A phenylalanine, set beside a tryptophan on a helix, marked the binding site on the target, a polymerase beta nucleotidyltransferase domain-containing protein from Bacillales, possibly represented here by just one domain. The binder was a 119-residue nanobody. All structures and binding effects described here were computed, and none was measured.

Target sequence: MEENRERILMALKGIITDTLHDTDAKVYLFGSWAREEEKQSSDIDIAVESNSRISSSKWFELHDIIEESTIPYRVDIVNLEHASSALIKNVKKEGILWSGFGND

Starting nanobody: QVQLVESGGGLVQAGGSLRLSCGASGTDLSKIMMGWYRQASGKQRELVASIDDDDTKTYADSVKGRFTISRDNAKNTVYLQMNSLKPEDTAVYYCKAFYFSIRTLNFYWGQGTQVTVSS

Computed backbone of the complex, before any changes:
């Protein structure tokens, strides 16, 4: 139920925050999981926004840790730097900020 | 769809050299980031070298000074030059790529090529 949902999201948030902690990245949860409309087949949608370039080794590391985790869902990562303006607007409108704001 | 094919593996004596190749198809290599991984029997797969689209390179500490990653965009190929090989370098070597699309990061693996370093 909600406890399993929160446990999964907390684990994913921990992985992403630890991996990107030394960058200026902002990280958002968006999509069906942010709207609490997720189904068993729903991917977890994550958006990353950064003013500075995130190195390729960081992107490889992030994907490796998620792939080897116990998270039972596919995690889709979007880099907002390369996203369409429609997607950026949607993430900013409905996304839940995970890093940079903490306990807002 | 991106497809990656590794080649250049084989058997080599300690102290020898090999050059691995990773040919990409289905995309322009100049727009993708590439990494070489290896997996020794019974161990986790590890990133040994990476190169991004501006040729910024990284290396694992275990291979620094011995391995060199490079790319040839005209041939859509990334190379791993492996010098001063040790038995500990014995592994299946994989290339992995990712690129940014409008919506998502896309990651692709090659099928791997065996490198065996005999003492």
């Amino acid at each position: 139920m909600e406890e399993n949902r929160e446990r999964i999201l907390m684990a994913l948030k921990g992985i992403i925050t630890d991996t990107l902690h030394d960058t200026d990245a902002k990280v958002y949860l968006f999509g069906s999981w942010a709207r609490e409309e997720e189904k068993q087949s729903s991917d977890i949608d994550i958006a990353v926004e950064s003013n500075s370039r995130i190195s390729s080794s960081k992107w490889f590391e992030l994907h490796d840790i998620i792939e080897e985790s116990t998270i039972p869902y596919r995690v889709d990562i979007v880099n907002l730097e390369h996203a369409s303006s429609a997607l950026i607007k949607n993430v900013k409108k409905e996304g839940i900020l995970w890093s940079g704001f903490g306990n807002d | 769809q991106v497809q990656l094919v590794e080649s250049g593996g084989g058997l080599v004596q300690a102290g020898g050299s090999l050059r691995l190749s990773c040919g990409a198809s289905g995309t322009d290599l100049s727009k993708i980031m590439m990494g070489w991984y290896r997996q020794a029997s019974g161990k986790q797969r590890e990133l040994v070298a990476s190169i991004d689209d501006d040729d910024t390179k990284t290396y694992a500490d275990s291979v620094k000074g011995r391995f060199t990653i490079s790319r040839d965009n005209a041939k859509n190929t990334v190379y791993l030059q492996m010098n001063s090989l040790k038995p500990e370098d014995t592994a299946v070597y994989y290339c992995k790529a990712f690129y940014f699309s409008i919506r998502t990061l896309n990651f692709y693996w090659g099928q791997g090529t065996q490198v065996t370093v005999s003492s």

Residues were numbered sequentially along each chain, not by an antibody scheme. The nanobody began with contacts to the helical face around target W59 and F60, the loop residue R53 and the strand from D76 to N79. Each variant was compared with the parent, the best design up to that point.

Replacing I with W at position 51, in CDR2, was a predicted loss for binding. The isoleucine had only grazed target S56, and the variant gave no reliable model of the complex. The bulky ring may have disturbed the nanobody itself, although the contacts could not show this.

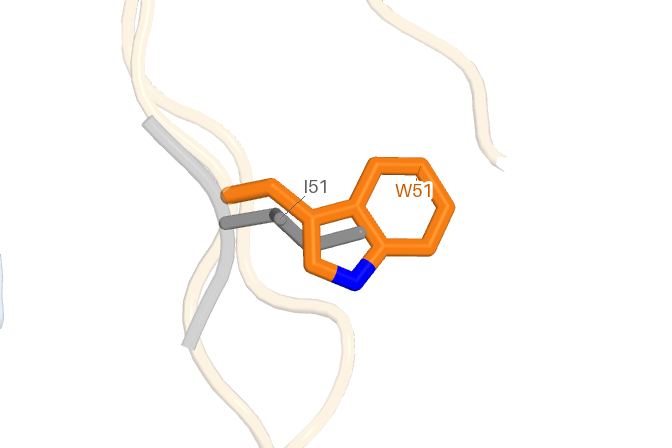
I to W at position 51, with the old side chain in gray and the new in orange; target residues, blue in these close-ups, were too distant to be drawn. The close-ups each come from a single predicted structure, whose polar contacts are dashed; the text counts only contacts that most of the models share.

The variant with T to L at position 104, in CDR3, brought no predicted gain or loss. The threonine had rested against target D76, whereas leucine only skimmed R74 and D76, charged neighbors with little to offer a hydrocarbon side chain. Binder M33 gained contact with target F60.

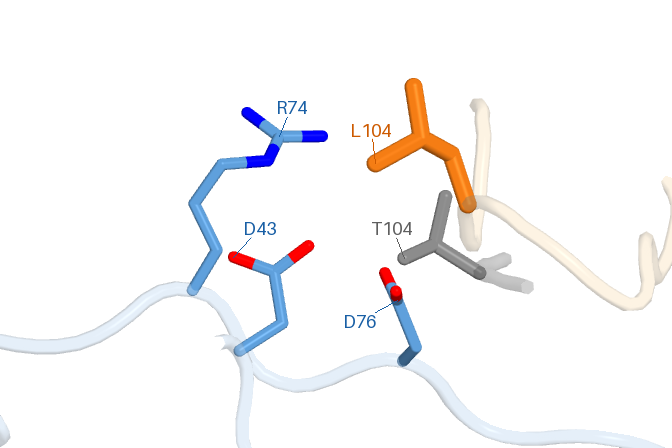
T to L at position 104 near target D43, R74 and D76, with the old binder superposed on the new pose.

With K to Q at position 96, in CDR3, the binder's hold was predicted to loosen. The lysine had lain against target F60, hydrogen-bonded to H63 and formed a salt bridge with D64. No dependable pose emerged with glutamine, which cannot supply the positive charge that D64 probably favored.

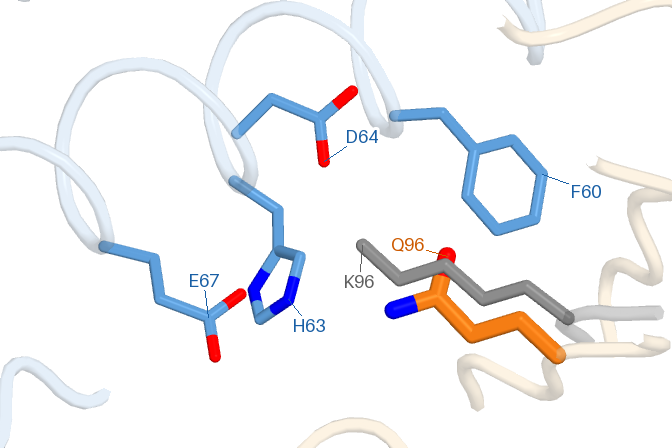
K to Q at position 96, with target F60, H63, D64 and E67.

Exchanging T for I at position 58, in CDR2, counted against binding in the prediction. The threonine had touched target S57, and the variant could not be placed with confidence. A larger side chain lacking a hydroxyl may have suited this polar spot poorly.

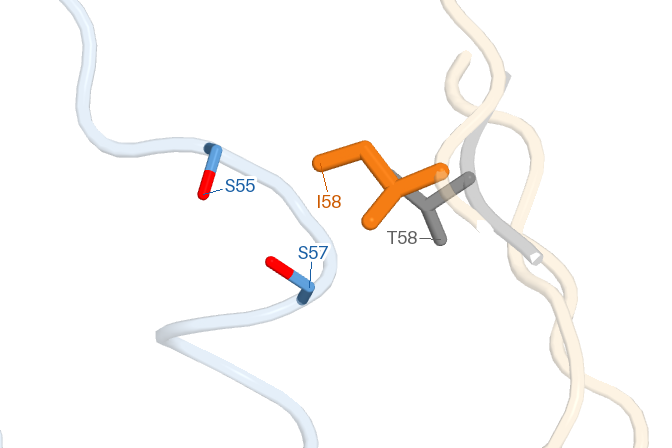
T to I at position 58, with target S55 and S57.

The variant with S to E at position 50, in CDR2, was dropped as a weaker predicted binder. The small serine had sat against target F60. Glutamate left the pose uncertain, plausibly because it forced bulk and charge against the aromatic ring.

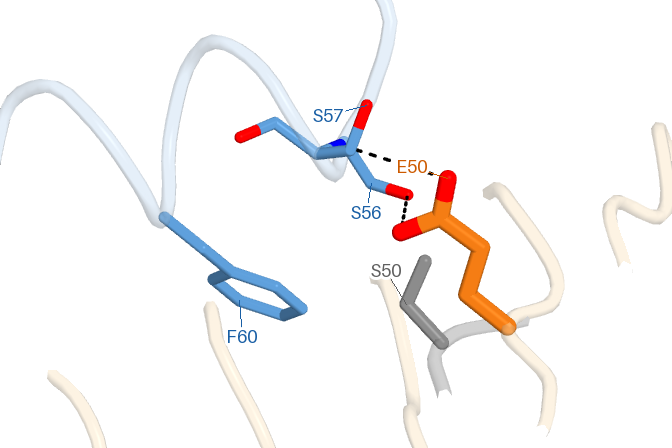
S to E at position 50, with target S56, S57 and F60.

With F to H at position 100, in CDR3, the predicted hold stayed about the same. Phenylalanine had reached target W59, N79 and H82, while histidine kept only W59. Contact between a ring and the tryptophan may have been the part that mattered.

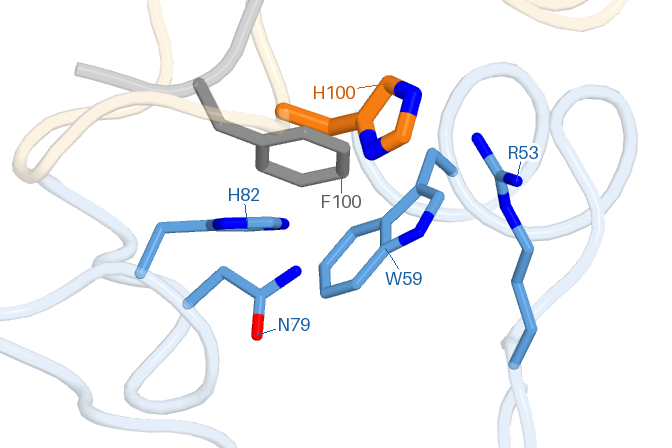
F to H at position 100, with target R53, W59, N79 and H82.

Together, M to L at position 33, in CDR1, and D to G at position 53, in CDR2, were a computed setback for binding. The methionine had touched target S56, and the aspartate had paired with target R53. No trustworthy pose was obtained, and the effects of a branched side chain and a lost charge could not be separated.

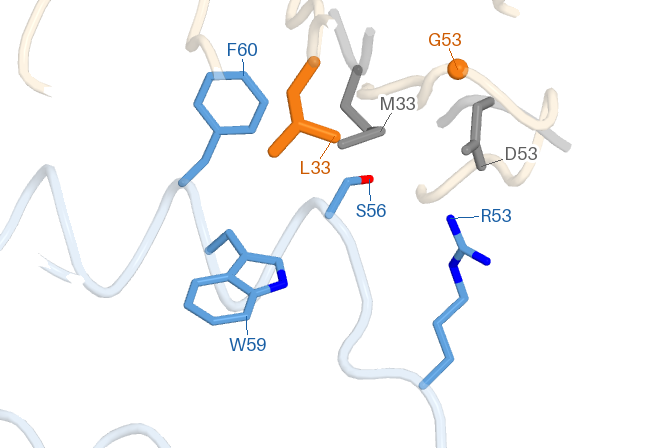
M to L at position 33 and D to G at position 53, with target R53, S56, W59 and F60.

The variant with F to L at position 98, in CDR3, was predicted to bind better and became the parent. Phenylalanine had contacted target S56, W59 and F60, whereas leucine lay against W59, F60 and H63. Binder M33 now reached W59 and F60, and framework L47 reached F60, although binder F100 lost target H82 and binder L105 lost W59. The smaller hydrophobic side chain apparently let its neighbors close around the aromatic pair.

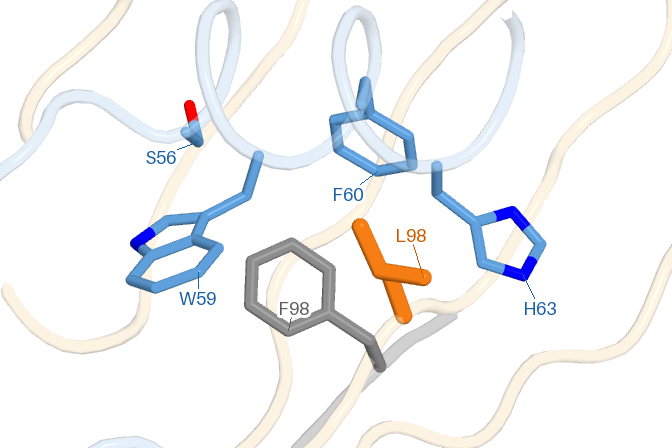
F to L at position 98, with target S56, W59, F60 and H63.

With T to I at position 56, in CDR2, and I to E at position 102, in CDR3, the hold was predicted to tighten, and both were carried forward. The threonine had only brushed target S56, but the new isoleucine leaned on target R53, whose long side chain offers some nonpolar surface. Position 102 had no stable contact before or after, while binder R103 gained one with target L87. Neither replacement could be credited alone.

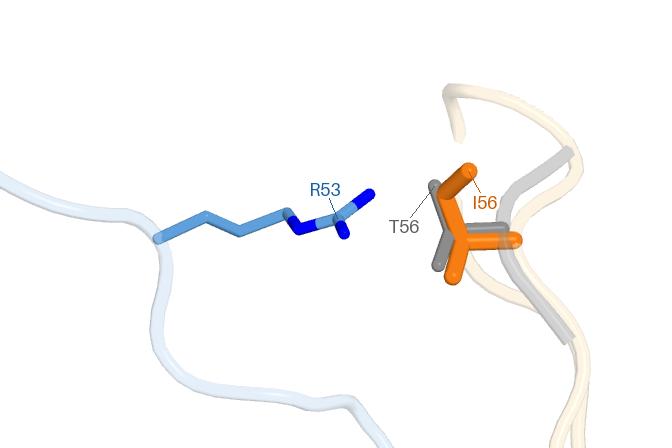
T to I at position 56, with target R53.

Replacing T with S at position 104 was a predicted gain for binding and gave the next parent. Serine kept the contact with target D76 and added a hydrogen bond to it, perhaps because its hydroxyl turned more freely without the neighboring methyl. Binder F100 gained target V78 and binder E102 hydrogen-bonded to target S84, while the contact between R103 and target L87 disappeared.

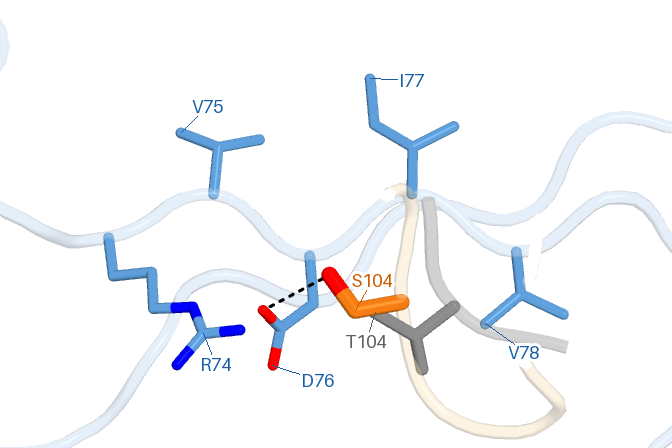
T to S at position 104, with target R74, V75, D76, I77 and V78.

The variant with D to T at position 53 was neither better nor worse in predicted binding. Threonine gave up the salt bridge to target R53 and found no lasting partner. Binder D52, which also paired with that arginine, may have made the second acid dispensable.

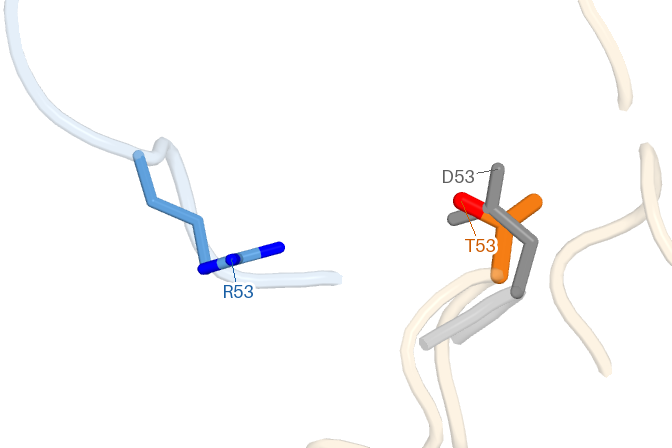
D to T at position 53, with target R53.

With L to V at position 98, the predicted hold loosened sharply. Valine retained target F60 but lost W59 and H63, and the bond from binder E102 to target S84 also vanished. Valine was probably too short to fill a space that leucine fitted better than the larger phenylalanine had.

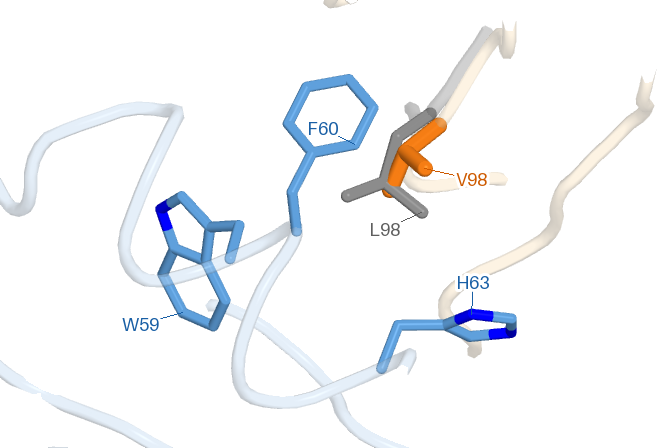
L to V at position 98, with target W59, F60 and H63.

Exchanging T for N at position 58 made little difference to computed binding. Asparagine stayed against target S57 and added a hydrogen bond to target S56, while binder S50 bonded to the backbone of S57. Unlike isoleucine, this polar residue was tolerated, but its new bond may merely have replaced one to water.

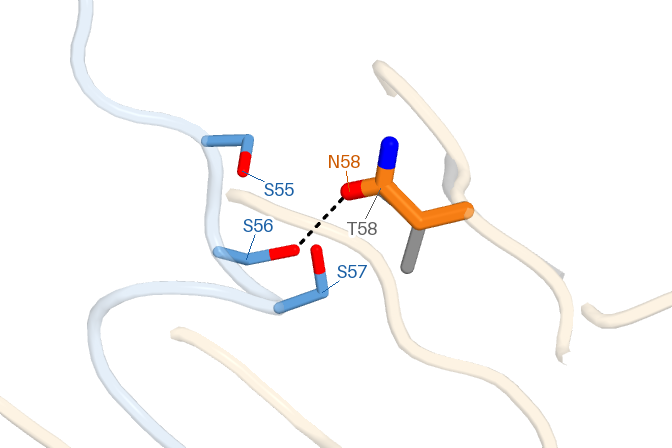
T to N at position 58, with target S55, S56 and S57.

The variant combining M to I at position 34, in CDR1, with T to N at position 58 was predicted to bind about as well as the parent. Position 34 remained at the fringe of target F60. Asparagine kept the threonine's contact with target S57 and bonded to both S56 and the S57 backbone, but binder S104 lost its bond to target D76, possibly offsetting any benefit.

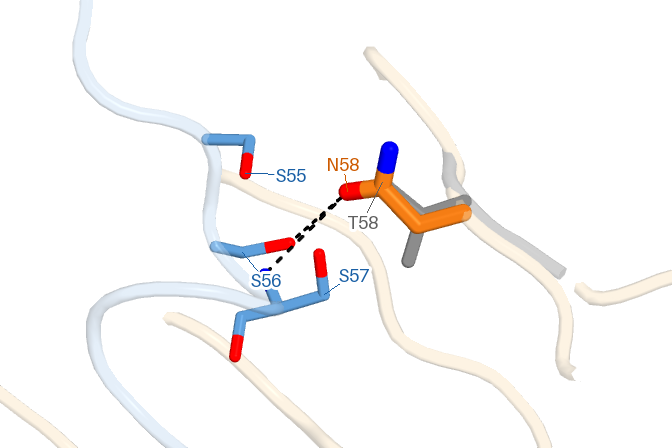
T to N at position 58, with target S55, S56 and S57.

With M to I at position 34 alone, the hold was expected to stay much as it was. Both side chains made only marginal contact with target F60. Binder F100 lost target V78 and binder E102 lost its bond to target S84, suggesting that these contacts contributed little.

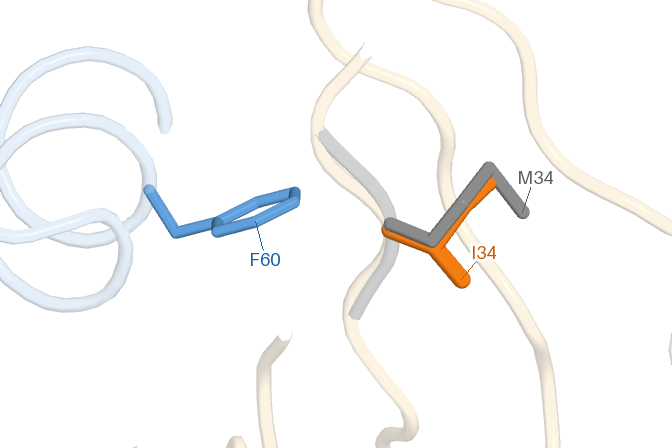
M to I at position 34, with target F60.

Pairing L to V at position 98 with S to A at position 104 was a large predicted loss for binding. Valine again kept only target F60, and alanine, lacking a hydroxyl, left D76 and just grazed I77 and V78. Binder F100, E102 and F107 lost contacts with target I77, S84 and E67, respectively. Because valine alone had caused a large loss, the cost of alanine remained unclear.

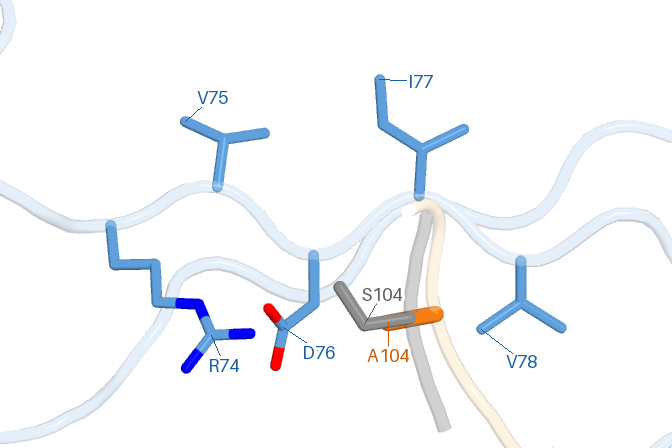
S to A at position 104, with target R74, V75, D76, I77 and V78.

The variant with N to L at position 106, in CDR3, offered no predicted advantage or penalty. Asparagine had scarcely reached target R74, and leucine made no persistent contact, consistent with a peripheral position. The bond from binder E102 to target S84 was again lost without evident cost.

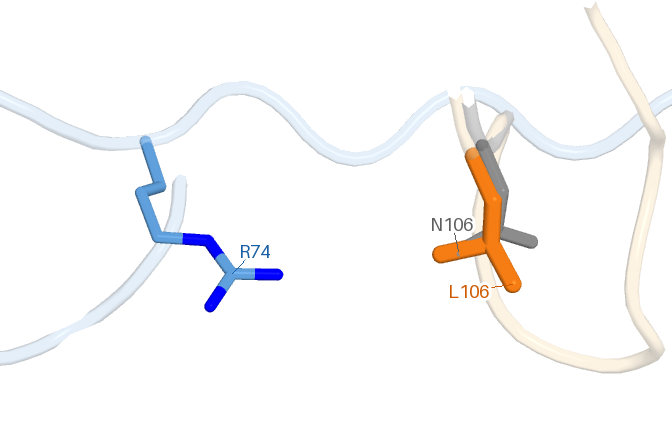
N to L at position 106, with target R74.

The best design carried F to L at position 98, T to I at position 56, I to E at position 102 and T to S at position 104. It was predicted to bind far better than the starting nanobody, and its interface was modelled with confidence.

Final nanobody: QVQLVESGGGLVQAGGSLRLSCGASGTDLSKIMMGWYRQASGKQRELVASIDDDDIKTYADSVKGRFTISRDNAKNTVYLQMNSLKPEDTAVYYCKALYFSERSLNFYWGQGTQVTVSS

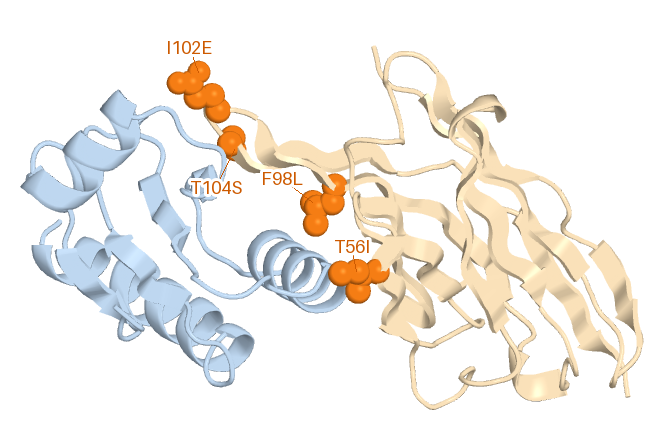
The final complex, with the target in pale blue, the binder in pale orange and the side chains that differ from the start as orange spheres.

Overall, the predictions favored a close hydrophobic fit around target W59 and F60, centered on leucine at binder position 98 and supported by M33, Y37, L47 and a ring at position 100. They favored lysine at position 96 facing target H63 and D64, and serine at position 104 facing target D76, next to the backbone hydrogen bond between binder L105 and target I77. Acidic CDR2 residues met target R53, although the one at position 53 could be spared, and position 58 accepted threonine or asparagine beside target S57. The predictions disfavored valine at position 98 most strongly, along with glutamine at 96, glutamate at 50, tryptophan at 51 and isoleucine at 58, though these last four were judged without a reliable pose.